# Tuning a minibinder against an Acetobacter mobilization protein

The starting design is a 63-residue helical minibinder that lays its first two helices against a largely helical site on a mobilization protein from Acetobacter.

Target sequence, possibly a single domain: MRRDVAERLLDAEAEVERAELRVRLAQAKAEQARCRVEKLRARTQRNEARRKIVLGSVILLAPPEAYEEVLSELLPLMRESDRALVTSSSEGDNHRRDTQRKAILGGAFITAARDRGDFRELLNTLIRCLERPHDIALFKGWTL

Starting binder: MDEDDEFFAEQEEAVRRLARQGSVRSLRILLAFLTALFEDPDSDEAHRVIDLAERLIEEAERR

Predicted starting complex, target first:
């Protein structure tokens, strides 16, 4: 069966249009996947920050003598500005500054626990003593 | 064994692990935290953990 040039041109044009649609659909799917990755990364970062704040909160519950001993070991692991914030008076502080102190303490504690077995035991003990369900859930399956 | 028994057994083992590392300072820190964090530090179970830590600290200080 012979087809004229006009029919072959129309067929070729239709093939191009279908291919272009397939590319647009693939691009849409790739963008959806990228957005899912971004959301998962953001969730991971939020959970990491929350863990530090929870640990810092528990450290602040220590009796003053024990707190000062832990703090003396954590201070060298902090940046100078972070040390200034942690050692300054908390009296009259707003919620944001209190949260920053907790995050700095918790972060330094995790860093120490990665390097020292004694701090790893302290960290695991503090996690076992968590009472609030959402705090407990933050550490389920989490390891150093 | 109920969940409370498992909890206190885990704390006793943590105390023994720290004692084996030889760090009296870290053991004192752990004891202070446990005393502050136990819901009922006067319970028989809490006393056993606290007494264990105090004995191991005394033994380490004699060395």
């Amino acid at each position: 069966m012979r087809r004229d040039v006009a029919e072959r041109l129309l067929d070729a044009e239709a093939e191009v249009e279908r291919a272009e649609l397939r590319v647009r659909l693939a691009q849409a799917k790739a963008e959806q996947a990228r957005c899912r990755v971004e959301k998962l990364r953001a969730r991971t970062q939020r959970n990491e920050a929350r863990r530090k704040i929870v640990l810092g909160s528990v450290i602040l519950l220590a009796p003053p003598e024990a707190y000062e001993e832990v703090l003396s070991e954590l201070l060298p692991l902090m940046r100078e500005s972070d040390r200034a914030l942690v050692t300054s008076s908390s009296e009259g502080d707003n919620h944001r500054r209190d949260t920053q102190r907790k995050a700095i303490l918790g972060g330094a504690f995790i860093t120490a626990a990665r390097d020292r077995g004694d701090f790893r035991e302290l960290l695991n003990t503090l996690i076992r003593c968590l009472e609030r369900p959402h705090d407990i859930a933050l550490f389920k399956g989490w390891t150093l | 064994m109920d969940e409370d028994d498992e909890f206190f057994a885990e704390q006793e083992e943590a105390v023994r692990r720290l004692a084996r590392q030889g760090s009296v300072r870290s053991l004192r820190i752990l004891l202070a935290f446990l005393t502050a964090l136990f819901e009922d530090p006067d319970s028989d179970e809490a006393h056993r953990v606290i007494d264990l830590a105090e004995r191991l600290i005394e033994e380490a200080e004699r060395r």

The binder's first helix runs along target D118, E121 and R128, while its second covers nonpolar target residues such as V70, L122 and L126. Every structure and outcome here is computed, and none has been tested experimentally. Each round mutates the best binder so far, the incumbent, and is compared with it.

## Round 1

Problem: How would you describe the predicted impact of I29V on binding?

Solution: Negative, most likely. In the second helix, I29 rests on target E69, V70 and L122. Valine, one carbon smaller, loses V70, probably leaving this spot underfilled.

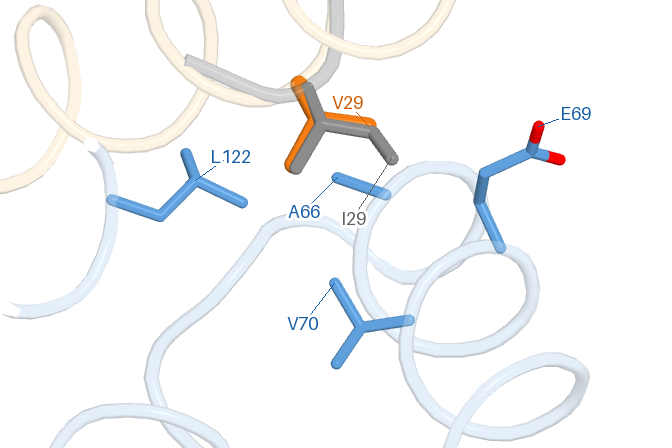
I29V beside target E69, V70 and L122, with the old side chain gray, the new one orange and target residues blue. Each close-up shows one of several predicted models, with close polar atoms joined by dashes; the description keeps to bonds found in a majority of the models.

## Round 2

Problem: Would L37Y tighten or loosen the modelled grip on the target?

Solution: Loosen it. Near the second helix's end, L37 touches target V58 and C129. Tyrosine keeps V58 and hydrogen-bonds to its backbone but loses C129, suggesting that the ring fits less well.

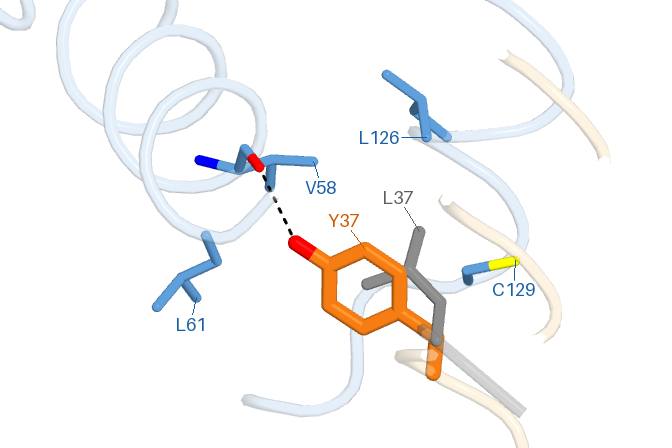
L37Y with target V58 and C129.

## Round 3

Problem: Does Q11N improve predicted binding?

Solution: Yes, and it joins the incumbent. In the first helix, the shorter amide keeps glutamine's hydrogen bond to target R128 but no longer packs against it. These contacts do not explain the gain.

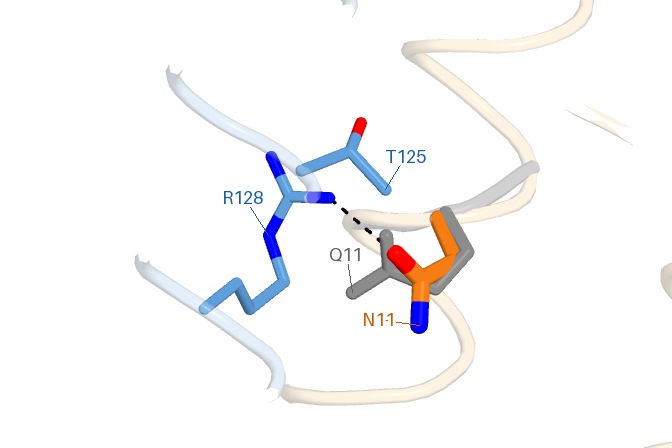
Q11N with target T125 and R128.

## Round 4

Problem: With A32G, is the binder expected to become less sticky toward the target?

Solution: No, stickier, so G32 is kept. A32 in the second helix leans on target P63, whereas glycine only grazes P63 and A66. Removing the methyl may let the helix settle differently: binder Q21 gains packing on target D118, though binder R25 loses a hydrogen bond to target E69's backbone.

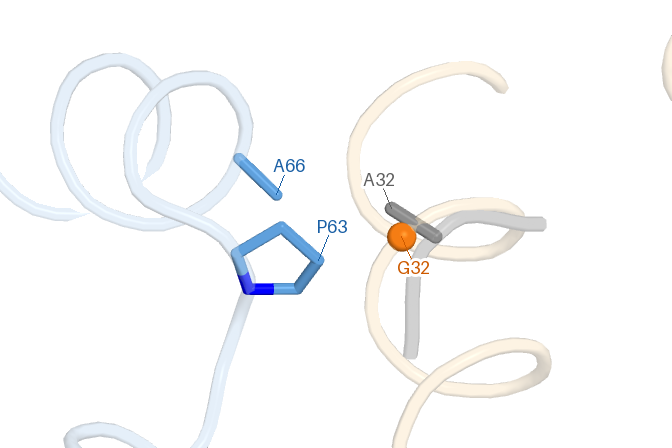
A32G with target P63 and A66.

## Round 5

Problem: Is the Q21I variant's predicted binding stronger or weaker?

Solution: Neither; about equal, so Q21 stays. At the first helix's end, isoleucine preserves the packing on target D118 but cannot make glutamine's hydrogen bond to its backbone. That bond seems dispensable.

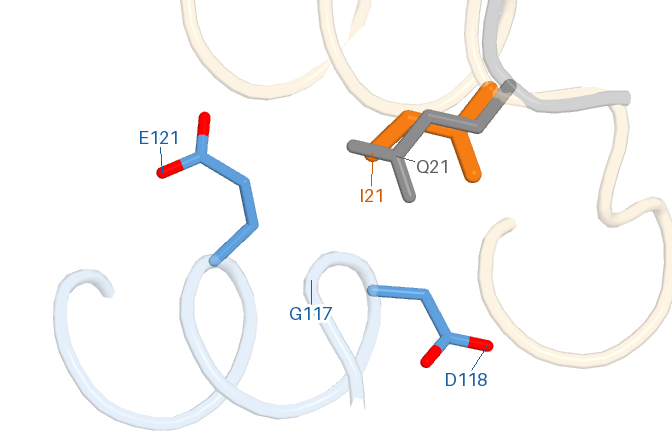
Q21I with target G117, D118 and E121.

## Round 6

Problem: What impact is L37G predicted to have on binding?

Solution: Strongly negative, most likely. Leucine's packing on target V58 and C129 disappears, and glycine merely brushes C129 and E131. Binder E10 also loses its salt bridge to target R128. The leucine may anchor this end of the interface.

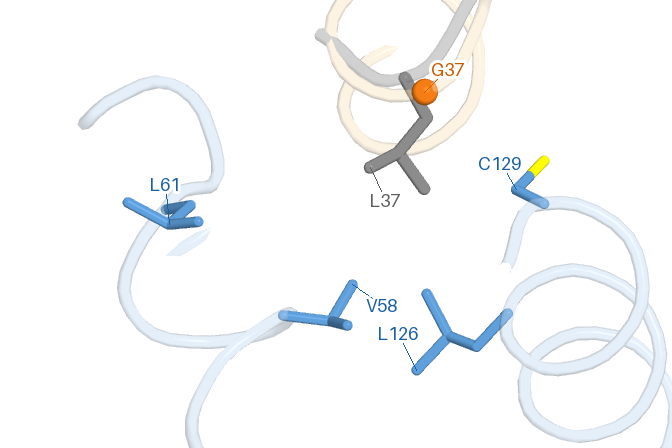
L37G with target V58, L61 and C129.

## Round 7

Problem: Would E45R tighten or loosen the computed grip?

Solution: Loosen it greatly. Neither side chain at this third-helix position steadily touches the target, so direct contacts offer no explanation. The charge reversal may act indirectly: among other shifts, binder E10 loses its salt bridge to target R128.

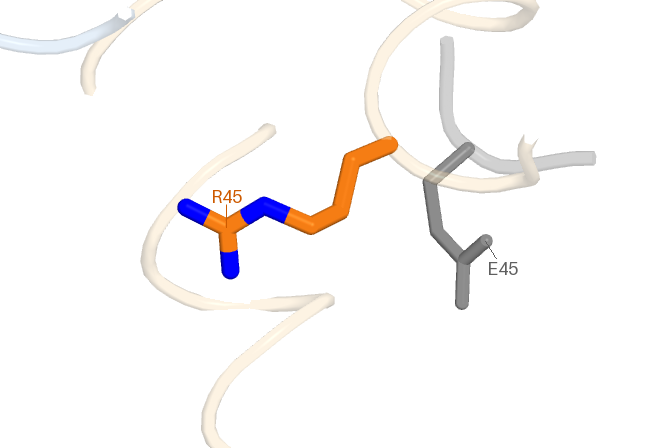
E45R, with the old binder laid onto the new pose and no target residue near enough to draw.

## Round 8

Problem: Does L18G improve modelled binding?

Solution: No, it makes it far worse. L18 in the first helix lies against target D118 and E121, while glycine makes no lasting contact. Binder Q21 also lets go of target D118. Lost packing and glycine's tendency to destabilize helices could both contribute.

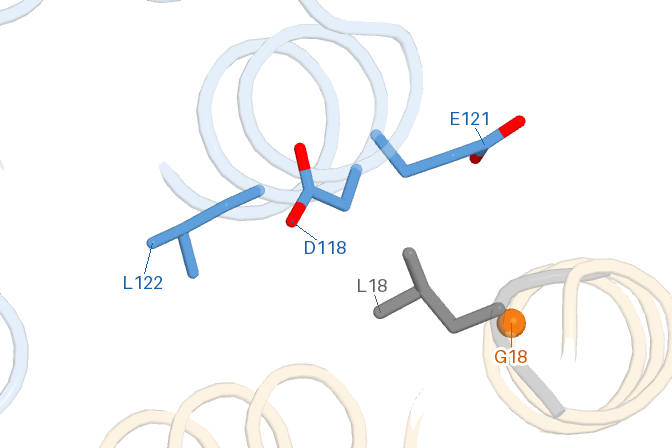
L18G with target D118, E121 and L122.

## Round 9

Problem: Is the L18K variant predicted to be less sticky?

Solution: Yes, much less. Lysine might seem suited to the acidic target D118 and E121, but the model finds no reliable placement for this binder. The position apparently needs leucine's nonpolar bulk more than an opposite charge.

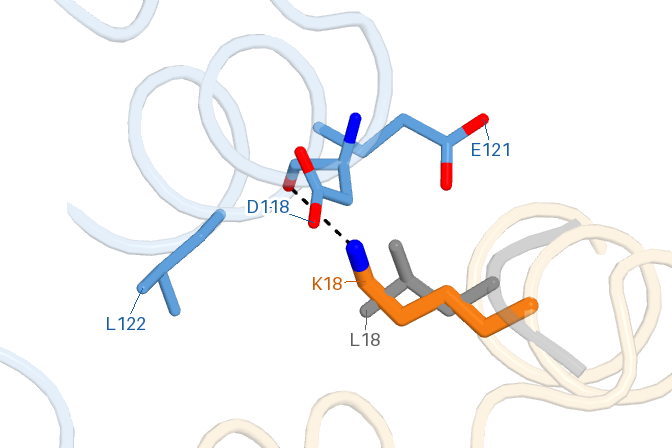
L18K with target D118, E121 and L122.

## Round 10

Problem: Pick the word for the S26W variant's predicted binding: stronger or weaker?

Solution: Weaker. Early in the second helix, serine touches and hydrogen-bonds to target D118. Tryptophan does both and adds target F119, but binder Q21 loses its hold on D118. The large ring may crowd this corner.

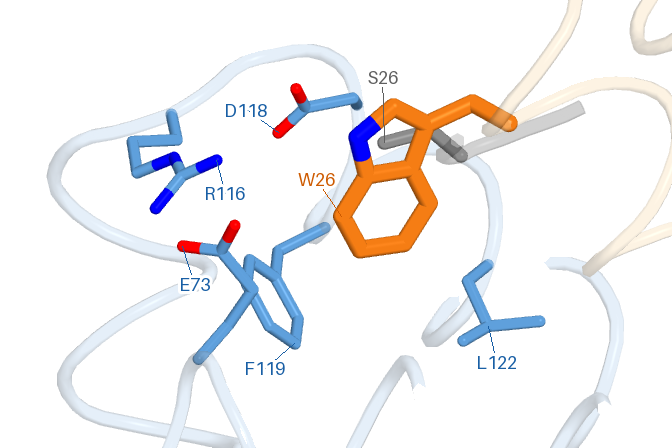
S26W with target D118, F119 and L122.

## Round 11

Problem: How would you describe the predicted impact of S23R, R25M and I29V together?

Solution: Strongly negative, most likely. No dependable pose emerges. In the incumbent, loop residue S23 hydrogen-bonds to target D118, and second-helix R25 bonds to target S72 and pairs with E73. Methionine cannot form that salt bridge, and I29V was already unfavorable alone, but the blame cannot be divided.

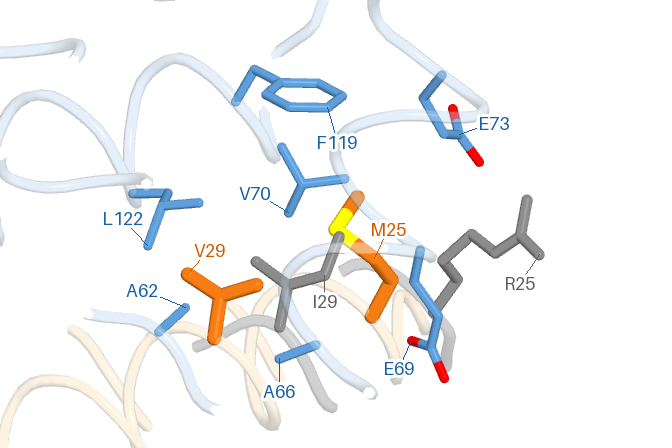
R25M and I29V with target E69, V70, E73 and L122.

## Round 12

Problem: Would F7V, L18A and L34S together tighten or loosen the modelled grip?

Solution: Loosen it drastically, leaving the pose uncertain. Beforehand, first-helix F7 covers target R128 and C129, L18 meets target D118 and E121, and second-helix L34 skims target T125 and C129. Each mutation removes nonpolar bulk, a plausible shared cause.

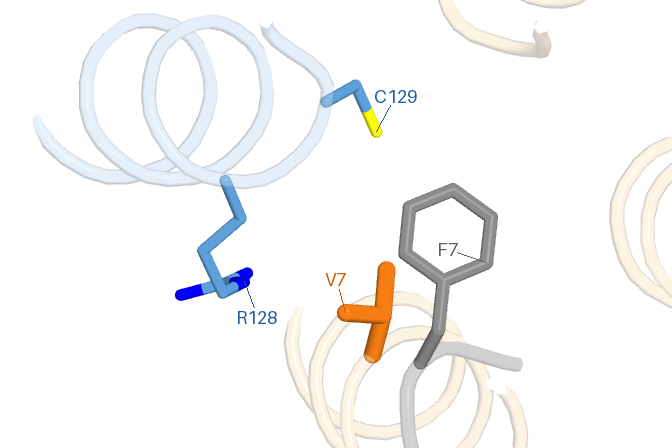
F7V with target R128 and C129.

## Round 13

Problem: Does L37W improve predicted binding?

Solution: No, it makes it much worse. Tryptophan touches target V58 and C129 just as leucine does, so contacts alone do not account for the drop. With tyrosine and glycine also losing, the site seems to prefer a medium-sized aliphatic side chain.

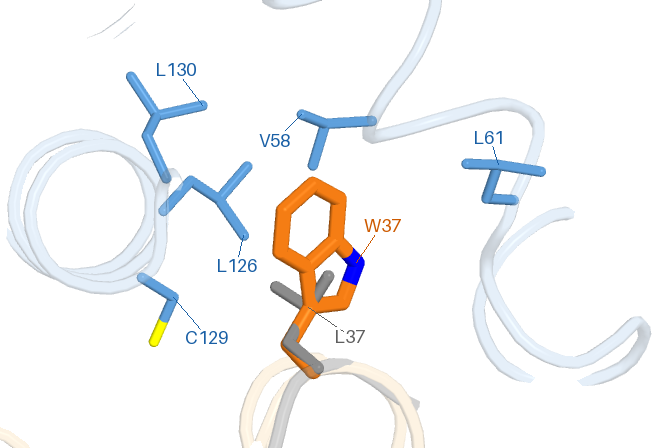
L37W with target V58, L126 and C129.

## Round 14

Problem: With A36L, E39K and E58A, is the binder expected to become less sticky?

Solution: No, stickier, and all three enter the incumbent. In the second helix, A36 only skims target L61 and P63, while leucine packs against L61 and C129. In the following loop, E39 sits near the like-charged target E131, and lysine turns that into a salt bridge. Binder position 58, in the third helix, has no steady target contact either way.

Binder L18 and F33 also reach target L122, while binder F7 leaves target R128 and C129. Better filling and charge pairing are plausible causes, but no mutation can be credited individually.

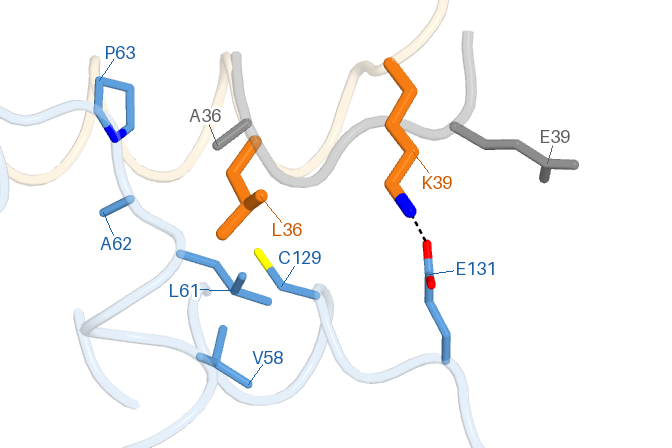
A36L and E39K with target L61, C129 and E131.

## Round 15

Problem: Is the V15I variant's computed binding stronger or weaker?

Solution: Much weaker. Neither residue at this first-helix position has a lasting target contact, and the cause is unclear. The extra carbon may disturb the binder's own packing; neighboring A14 loses touch with target E121.

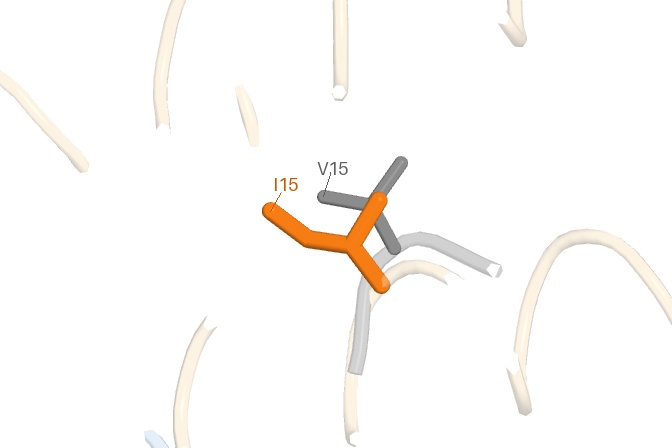
V15I, with no target residue near enough to draw.

## Round 16

Problem: What is the predicted impact of L37G on the current incumbent?

Solution: Negative, most likely. L37 now rests on target R128 and C129, and glycine barely reaches C129. The loss is smaller than in round 6, perhaps because binder L36 also covers C129.

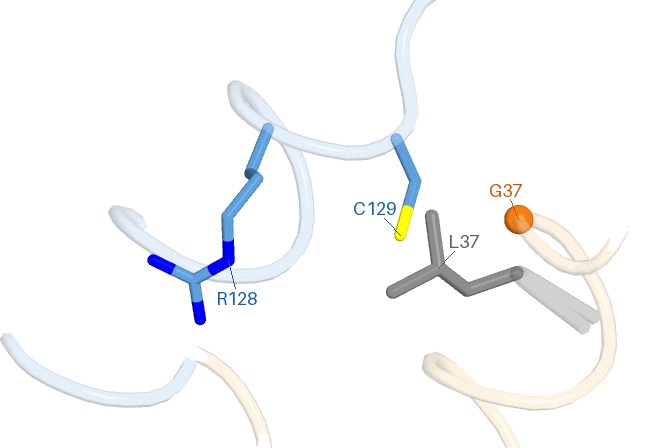
L37G with target R128 and C129.

## Round 17

Problem: Would E10K, L18D and Q21E together tighten or loosen the predicted grip?

Solution: Loosen it severely, with no trustworthy pose. E10K puts a positive charge where binder E10 pairs with target R128. L18D and Q21E put acids where the incumbent packs on the acidic stretch around target D118 and E121. Repulsion is a likely cause, though no mutation is isolated.

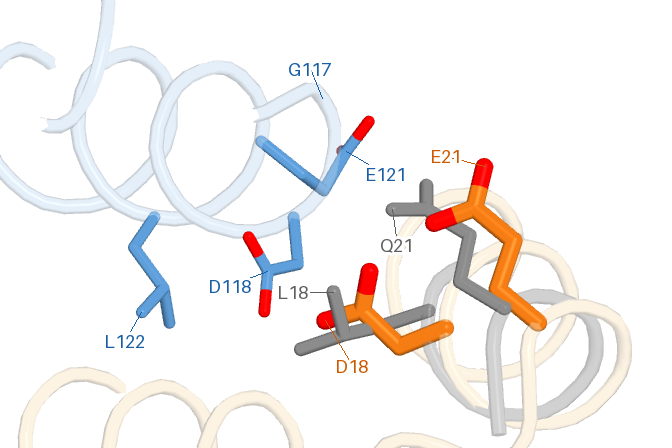
L18D and Q21E with target D118, E121 and L122, the variant laid onto the earlier design's pose.

## Round 18

Problem: Does Q21I improve predicted binding in the current incumbent?

Solution: No, it is roughly neutral, and Q21 stays. Isoleucine gives up the hydrogen bond to target D118's backbone and packs on both G117 and D118, perhaps an even trade.

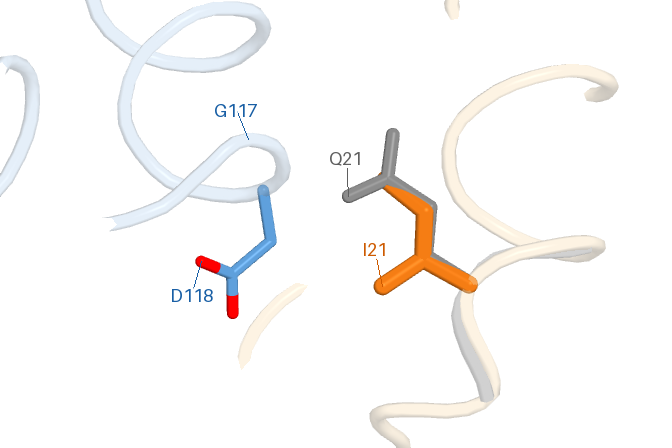
Q21I with target G117 and D118.

## Round 19

Problem: With L18I, Q21D and R25L, is the binder predicted to become less sticky?

Solution: Yes, far less. I18 keeps target E121 and L122 but loses D118, and D21 drops out of steady contact. L25 still lies on target E69 and E73 but lacks arginine's salt bridges to them. Any of these losses could contribute.

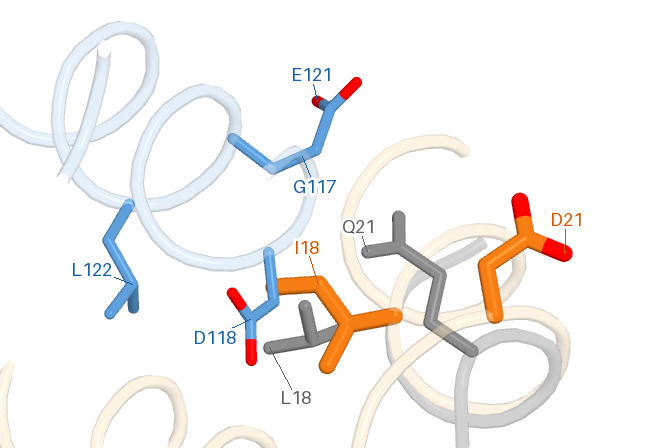
L18I and Q21D with target D118, E121 and L122.

## What this target wants

The best design comes from round 14 and carries Q11N, A32G, A36L, E39K and E58A. It is predicted to bind far better than the start, with a confidently modelled interface.

Final binder: MDEDDEFFAENEEAVRRLARQGSVRSLRILLGFLTLLFKDPDSDEAHRVIDLAERLIAEAERR

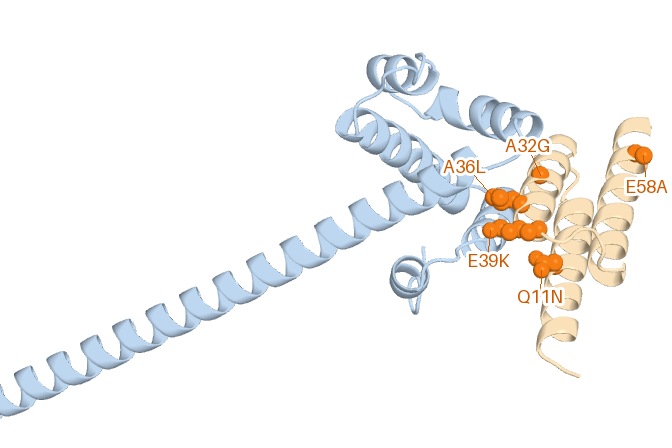
The final complex, with the target pale blue, the binder pale orange and side chains that differ from the start as orange spheres.

The predictions favor a nonpolar center made of binder L18, I29, L30, F33, L36 and L37, covering target L61, V70, L122, L126 and C129. Fit appears to matter more than bulk: leucine is preferred at binder positions 18 and 37, isoleucine at 29, and small residues at 26 and 32.

Around that center, they favor complementary polar groups: binder E10 and N11 against target R128, binder R17 against target E121, binder R25 and R28 against target E69, with R25 also reaching E73, and binder K39 against target E131. These charge pairs are not tested individually. Binder position 21 accepts glutamine or isoleucine.

They disfavor glycine or lysine at binder position 18, glycine or large rings at 37, tryptophan at 26 and, judging from combined mutations, acids facing target D118 and E121. Positions away from the interface also need care, since V15I and E45R each bring a large predicted loss.